Researcher: The target is a DUF465 domain-containing protein from Microvirga, with this sequence: MFKETQLHQEFSDLEQHMRLLDRRLSDALHRIRHGSSEDLVEKARQDERQLLTELDRLMTRMRAIEGQLLQIQKTATRH

The starting minibinder is: SPEERRRLEELLEEARRLKEEAEEVEDPEEKRRYVRALSALYEEIARAARESGLDGSSEVKRMLIILYAFIARMKLRLARA

A model of the two together, with the target as the first chain:
Amino acid sequence: MFKETQLHQEFSDLEQHMRLLDRRLSDALHRIRHGSSEDLVEKARQDERQLLTELDRLMTRMRAIEGQLLQIQKTATRH
Amino acid sequence: SPEERRRLEELLEEARRLKEEAEEVEDPEEKRRYVRALSALYEEIARAARESGLDGSSEVKRMLIILYAFIARMKLRLARA
């Protein structure tokens, strides 16, 4: 299995995971805005913080993969 | 300040609009123009958020992550063409 193909697959998997986390974040933000009790809003704020941390980790990994793919392309086109 | 927040909100709306337009584009040269415009807007949003103290806000962080992933996907598709 070529390294480039593996990296593209990993990037795609991270994109899918990011979309799932983003949907959950949107739901949490809705509950913060429209929550009917302090307890529900506080739980949603905890979810929000956790989801943002997870999204940042995904973006960091996606940046690393993008950098590796750009390096592969740079090497392939140098000649 | 209310003015800094208003400017940030305008930038966020412009980013949403440009992303929607870019989703419809198939021509590689047009895609490259959108990549450049969206990348510049990403940096402008990040800067405006820092200047206004809103760089920690969930909505700004969310938008920057979404823009990054969209821009990166476009770049990767252009490189494979």

Modeller: Every structure and outcome here comes from prediction, and none from a binding measurement.

Researcher: Should I prioritize a binder with Arg62 to His, Ala72 to Tyr and Arg73 to Thr?

Modeller: No, predicted binding falls steeply. In the parent sequence, Arg62 forms a salt bridge with target Asp22 and lies against Leu25. Binder Ala72 and Arg73 rest on target Phe11, and Arg73 also pairs with Glu15. The candidate gives up those positive charges and adds a bulky ring, and no reliable complex emerges.

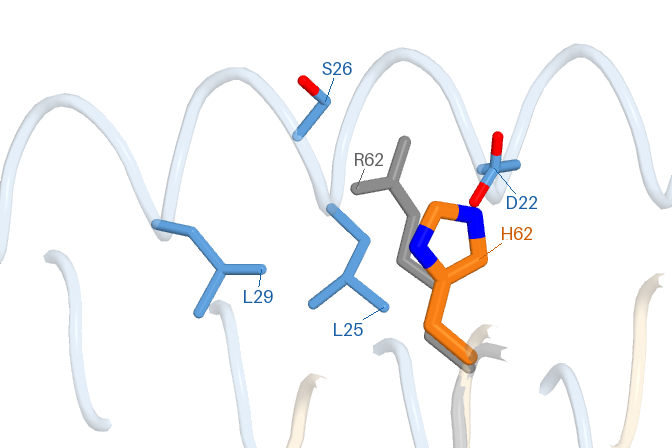
Binder Arg62 to His, overlaid on the parent's pose near Asp22, Leu25 and Ser26, with the old side chain gray, the new one orange and target residues blue. These views use one predicted model apiece and draw its polar contacts as dashes; the text counts only contacts that most of the models share.

Researcher: How does a candidate with Arg62 to Met, Ala69 to Leu and Leu76 to Arg compare with the parent sequence?

Modeller: It is predicted to bind far more weakly. Binder Ala69 normally sits against target Met18, and Leu76 against target Phe11 and Leu69. Putting a charge on that greasy patch could be costly, but without a trustworthy pose I can't separate the changes.

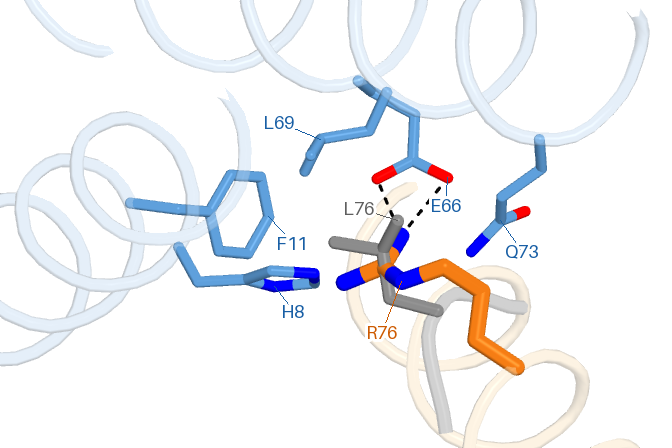
Binder Leu76 to Arg, near target Phe11, Glu66 and Leu69.

Researcher: Are Arg73 to Met, Lys75 to Asp and Leu76 to Met harmful or helpful together?

Modeller: Very harmful, by prediction, and the binder's placement is uncertain. Methionine cannot replace Arg73's salt bridge to target Glu15. Binder Lys75 pairs with target Glu66, which an aspartate would probably repel.

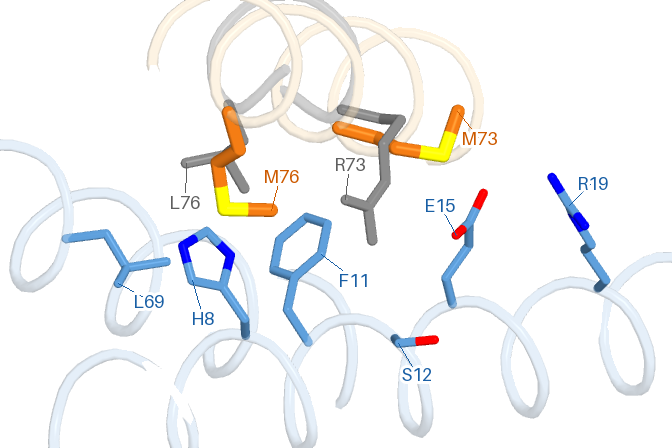
Binder Leu76 to Met and Arg73 to Met, near target Phe11, Glu15 and Leu69.

Researcher: What would Arg73 to Glu with Leu76 to Val do to complex formation?

Modeller: It is predicted to be strongly disfavoured. There is no dependable pose, but glutamate would presumably face the like charge of target Glu15, and the shorter valine might reach less of target Phe11 and Leu69.

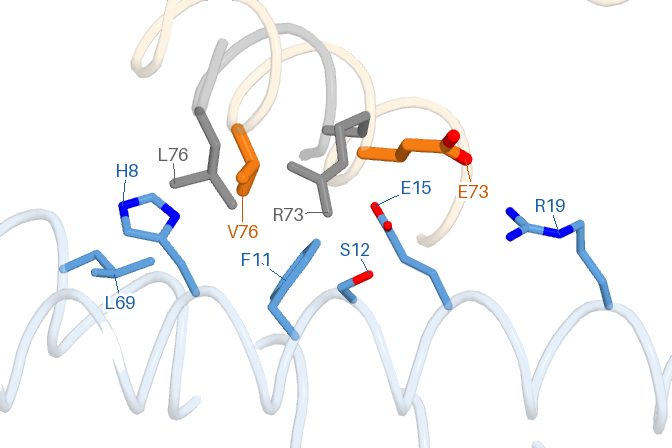
Binder Arg73 to Glu and Leu76 to Val, near target Phe11, Glu15 and Leu69.

Researcher: Do Arg62 to Ala and Arg73 to Pro give better affinity than the parent sequence has?

Modeller: No, predicted affinity is much poorer, with no settled arrangement of the chains. Neither replacement can form a salt bridge with target Asp22 or Glu15. Proline also lacks a backbone amide hydrogen and may distort the binder's third helix, which carries most of the interface.

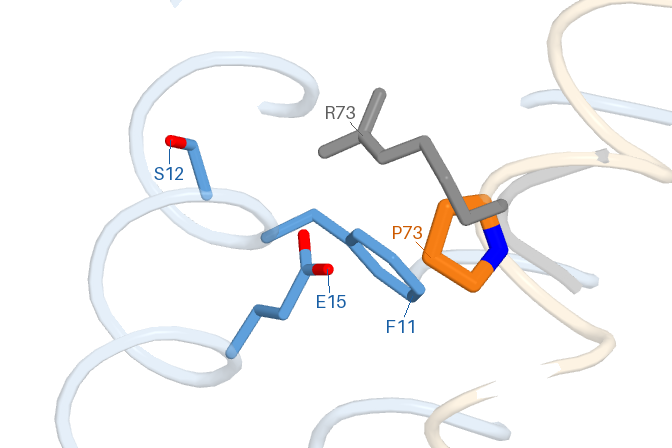
Binder Arg73 to Pro, near target Phe11, Ser12 and Glu15.

Researcher: With Ser58 to Trp and Ala72 to Tyr, would the binder lose grip?

Modeller: Yes, its modelled grip loosens greatly. Ser58 hydrogen-bonds to target Glu48, whereas tryptophan spreads over Asp22, Leu25, Leu52 and Leu55. Binder Tyr72 keeps target Phe11, reaches Leu69 and hydrogen-bonds to His8. However, binder Arg62 leaves target Leu25, and binder Tyr68 loses its hydrogen bonds to the backbone of target Met62 and Arg63. The large rings may gain contacts by unseating their neighbours.

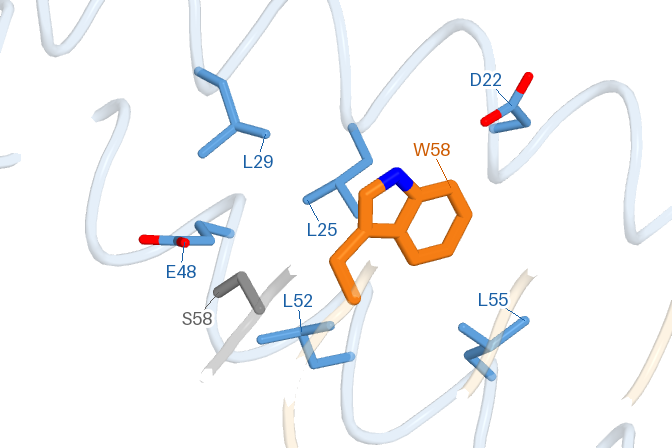
Binder Ser58 to Trp, near target Asp22, Leu25, Glu48, Leu52 and Leu55.

Researcher: Is Ser58 to Met with Lys61 to Leu worth prioritizing?

Modeller: No, expected binding drops sharply. Methionine lies along target Glu48, Arg49 and Leu52 but lacks the serine's hydrogen bond. Binder Lys61 rests on target Leu52, which leucine only grazes. Although binder Arg62 gains a hydrogen bond to target Ser26, making this end greasier seems a poor trade.

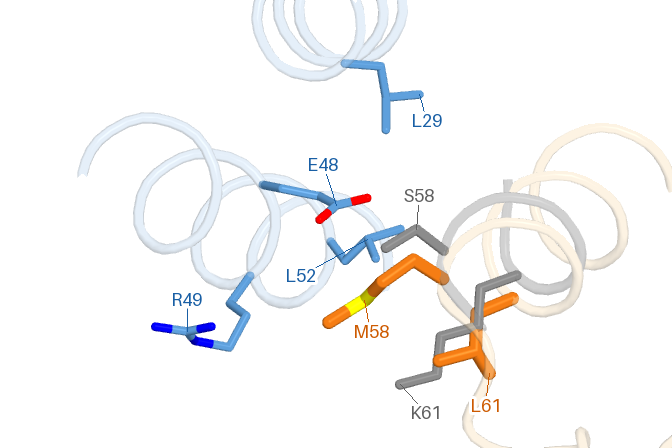
Binder Ser58 to Met and Lys61 to Leu, near target Glu48, Arg49 and Leu52.

Researcher: Describe how the candidate with Arg62 to Met and Arg73 to Leu binds.

Modeller: Much more weakly than the parent sequence, in the prediction. Binder Met62 touches target Asp22, Leu25 and Leu55, and Leu73 touches target Phe11 and Glu15. The salt bridges go, as does the hydrogen bond from Tyr42, on the binder's second helix, to target Arg63. I infer that covering these acidic residues without a polar partner is costly.

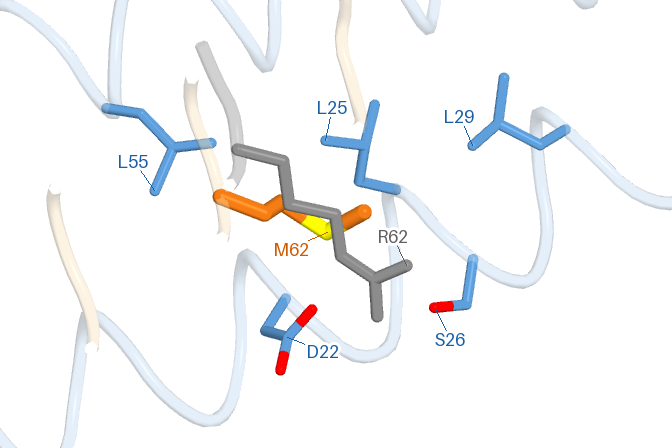
Binder Arg62 to Met, near target Asp22, Leu25 and Leu55.

Researcher: Does combining Ile65 to Val, Ile66 to Val and Arg73 to Leu help or harm?

Modeller: It is predicted to do considerable harm. Binder Ile65 fits against target Met18, Leu55 and Met59. Valine, a carbon shorter, loses Met18, and so does binder Ala69. Position 66 makes only faint contact before and after. Thinner hydrophobic packing may matter, but Leu73 also gives up the salt bridge to target Glu15.

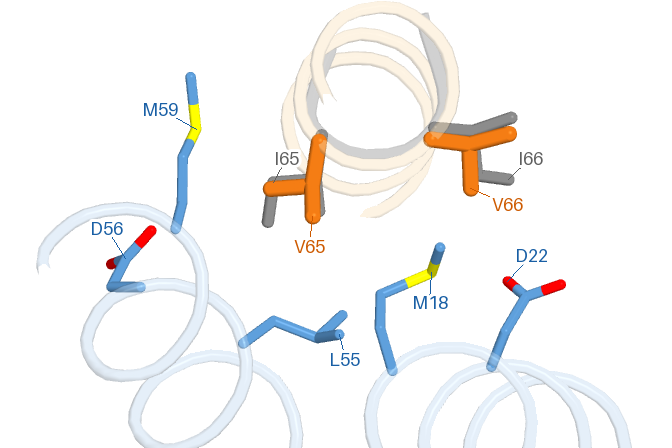
Binder Ile65 to Val and Ile66 to Val, near target Met18, Asp22, Leu55 and Met59.

Researcher: Predict the effect of Tyr42 to Phe, Ser58 to Gly and Ala69 to Pro.

Modeller: The complex is predicted to be disfavoured. Removing the hydroxyls at binder positions 42 and 58 removes hydrogen bonds to target Arg63 and Glu48. Pro69 touches target Glu15, Met18 and Met62, but binder Ile65 slips off target Met59, and Leu76 off target Phe11. Proline and glycine both tend to destabilize helices, which might explain the shifts.

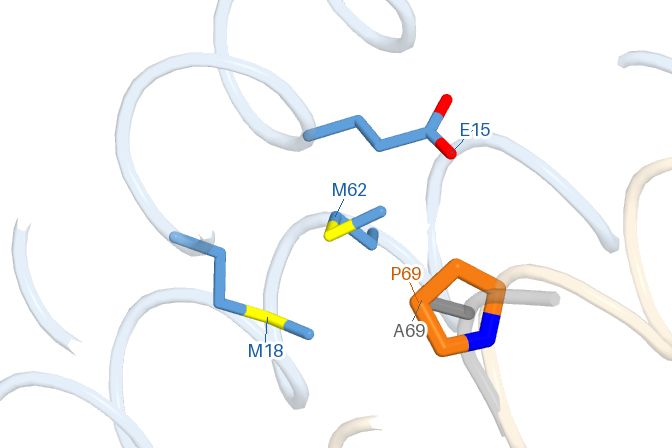
Binder Ala69 to Pro, near target Glu15, Met18 and Met62.

Researcher: Would Ile65 to Leu, Tyr68 to His and Ala79 to Gly improve affinity?

Modeller: No, computed affinity is far poorer. Leu65 keeps the isoleucine's partners, and position 79 only brushes target Gln73 either way. Binder Tyr68 lies across target Met59, Met62, Arg63 and Glu66, hydrogen-bonding to Glu66 and the target backbone. Histidine retains only contact with Arg63, making the smaller ring the likeliest cause.

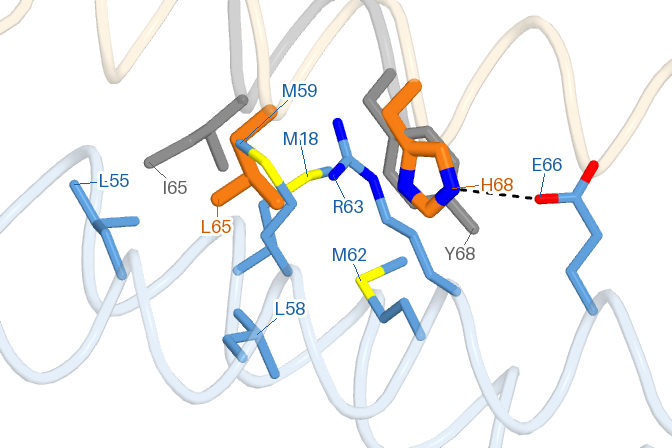
Binder Tyr68 to His and Ile65 to Leu, near target Met18, Met59, Met62, Arg63 and Glu66.

Researcher: Would Lys61 to Met, Arg62 to Tyr and Ala72 to Tyr loosen the binder's hold?

Modeller: Yes, the hold is expected to loosen greatly, and no convincing pose appears. The candidate removes positive charges near target Leu52 and Asp22 and adds rings that may crowd Leu25 and Phe11. Tyr72 recurs in poor candidates, though never alone.

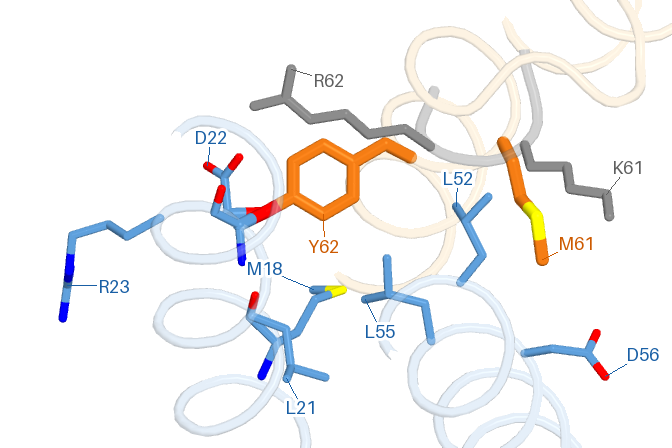
Binder Arg62 to Tyr and Lys61 to Met, near target Asp22, Leu52 and Asp56.

Researcher: Should Arg62 to Gln with Arg80 to Gln be a priority?

Modeller: Yes, predicted binding rises, and this becomes the parent sequence. Binder Gln62 trades the salt bridge for hydrogen bonds to the side chain and backbone of target Asp22 and to Ser26, while keeping Leu25. Gln80 rests on target His8 as arginine did. Position 62 therefore needs no positive charge, and a well-fitting amide plausibly explains the gain, though Gln80 may contribute.

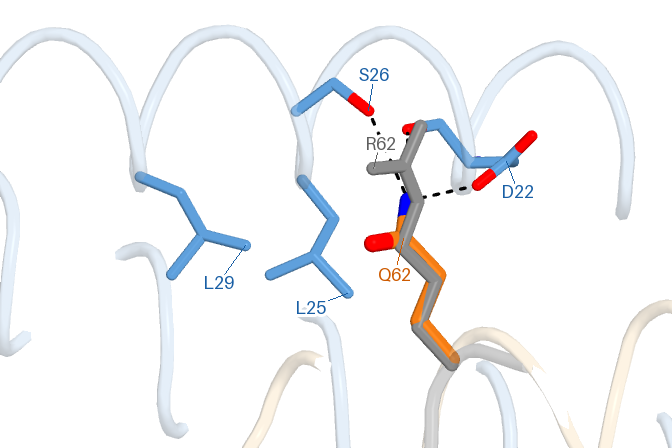
Binder Arg62 to Gln, near target Asp22, Leu25 and Ser26.

Researcher: How does Tyr68 to Val with Ala69 to Leu compare with that parent sequence?

Modeller: Predicted binding is far weaker. Valine keeps only target Met62 from the tyrosine's broad footprint and loses its hydrogen bonds. The new leucine reaches target Glu15, Met18 and Arg19, but binder Ile65 loses Met18. Binder Lys61 gains a salt bridge to target Asp56, which apparently cannot offset the disturbed centre.

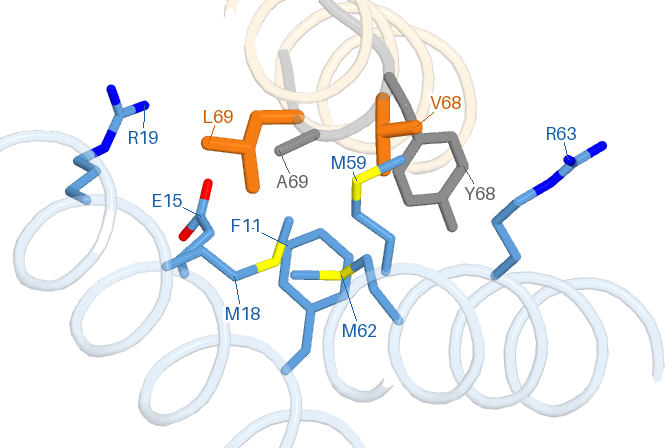
Binder Tyr68 to Val and Ala69 to Leu, near target Glu15, Met18, Arg19 and Met62.

Researcher: Are Tyr68 to Phe and Lys75 to Arg helpful or harmful?

Modeller: Neither; the prediction is roughly neutral, so the parent sequence stays. Phenylalanine still covers target Met59, Met62 and Arg63, but the tyrosine's hydrogen bonds disappear, along with binder Tyr42's bond to target Arg63. Arg75 forms a salt bridge with target Glu66, which Lys75 only skims in this parent. The ring may matter more than its hydroxyl, or the arginine may be compensating.

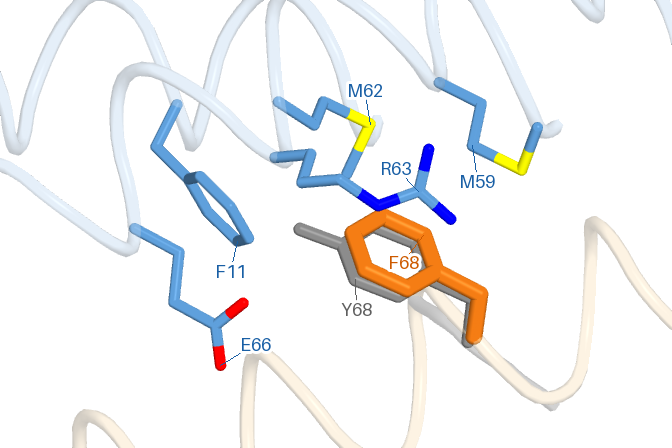
Binder Tyr68 to Phe, near target Met59, Met62, Arg63 and Glu66.

Researcher: What happens to complex formation with Lys75 to Glu and Leu76 to Phe?

Modeller: It is predicted to be heavily disfavoured, leaving no credible pose. Glutamate would put a negative charge near target Glu66. Phenylalanine may be too large for the spot where binder Leu76 meets target Phe11, Leu69 and Leu70. Either could be responsible.

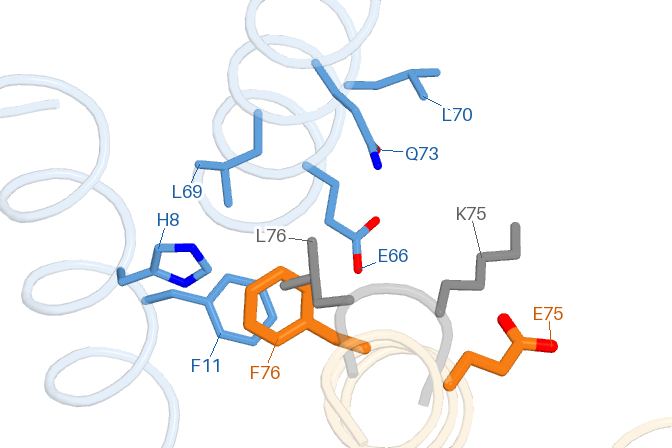
Binder Leu76 to Phe and Lys75 to Glu, near target Phe11, Glu66, Leu69 and Leu70.

Researcher: Do Tyr42 to Arg, Asp55 to Glu and Leu76 to Ile give better affinity?

Modeller: Yes, predicted affinity is better, and these changes are carried forward. Binder Ile76 keeps target Phe11 and Leu69 but loses Leu70. Binder position 55, in a loop, has no lasting target contact before or after. Arg42 replaces a hydrogen bond to target Arg63 with a nearby like charge, normally a drawback. These contacts don't explain the gain.

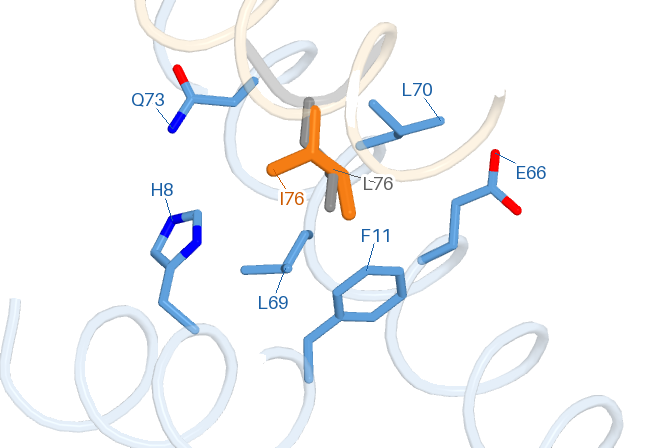
Binder Leu76 to Ile, near target Phe11, Leu69 and Leu70.

Researcher: Which design comes out best overall?

Modeller: That last candidate, which combines Tyr42 to Arg, Asp55 to Glu, Arg62 to Gln, Leu76 to Ile and Arg80 to Gln. It is predicted to bind far better than the start, with a confidently modelled interface. Its sequence is: SPEERRRLEELLEEARRLKEEAEEVEDPEEKRRYVRALSALREEIARAARESGLEGSSEVKQMLIILYAFIARMKIRLAQA

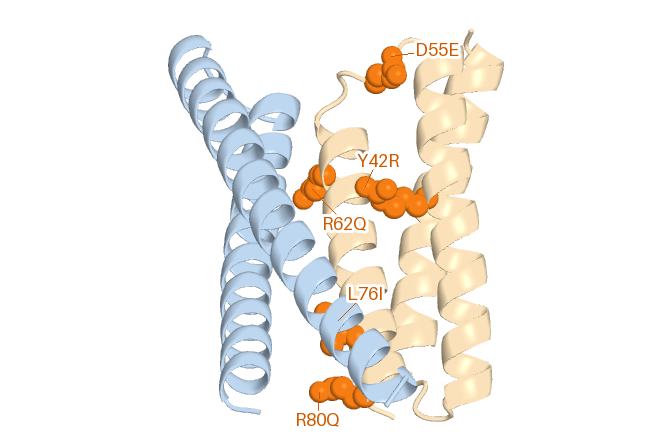
The whole final complex, with the target pale blue, the binder pale orange and side chains that differ from the start as orange spheres.

Researcher: What does this target want from a binder?

Modeller: The predictions favor an intact third helix with a snug hydrophobic centre, though the changes came in groups, so individual preferences are inferred. Binder Ile65 and a small Ala69 suit the surface around target Met18. Position 68 favors tyrosine, or phenylalanine alongside Arg75, across target Met59, Met62 and Arg63. Around target Phe11, the favored residues are a small Ala72 and isoleucine or leucine at 76.

Along the edges, they favor polar partners: binder Ser58 for target Glu48, Gln62 for target Asp22 and Ser26, Arg73 for target Glu15, lysine or arginine at 75 for target Glu66, and Gln80 for target His8. The best design also keeps binder Lys61 against target Leu52 and pairs binder Glu59 with target Arg33.

The predictions argue against acidic residues at 73 or 75, greasy replacements for those polar partners, bulky rings at 58, 72 or 76, smaller side chains at 68, and proline within the helix.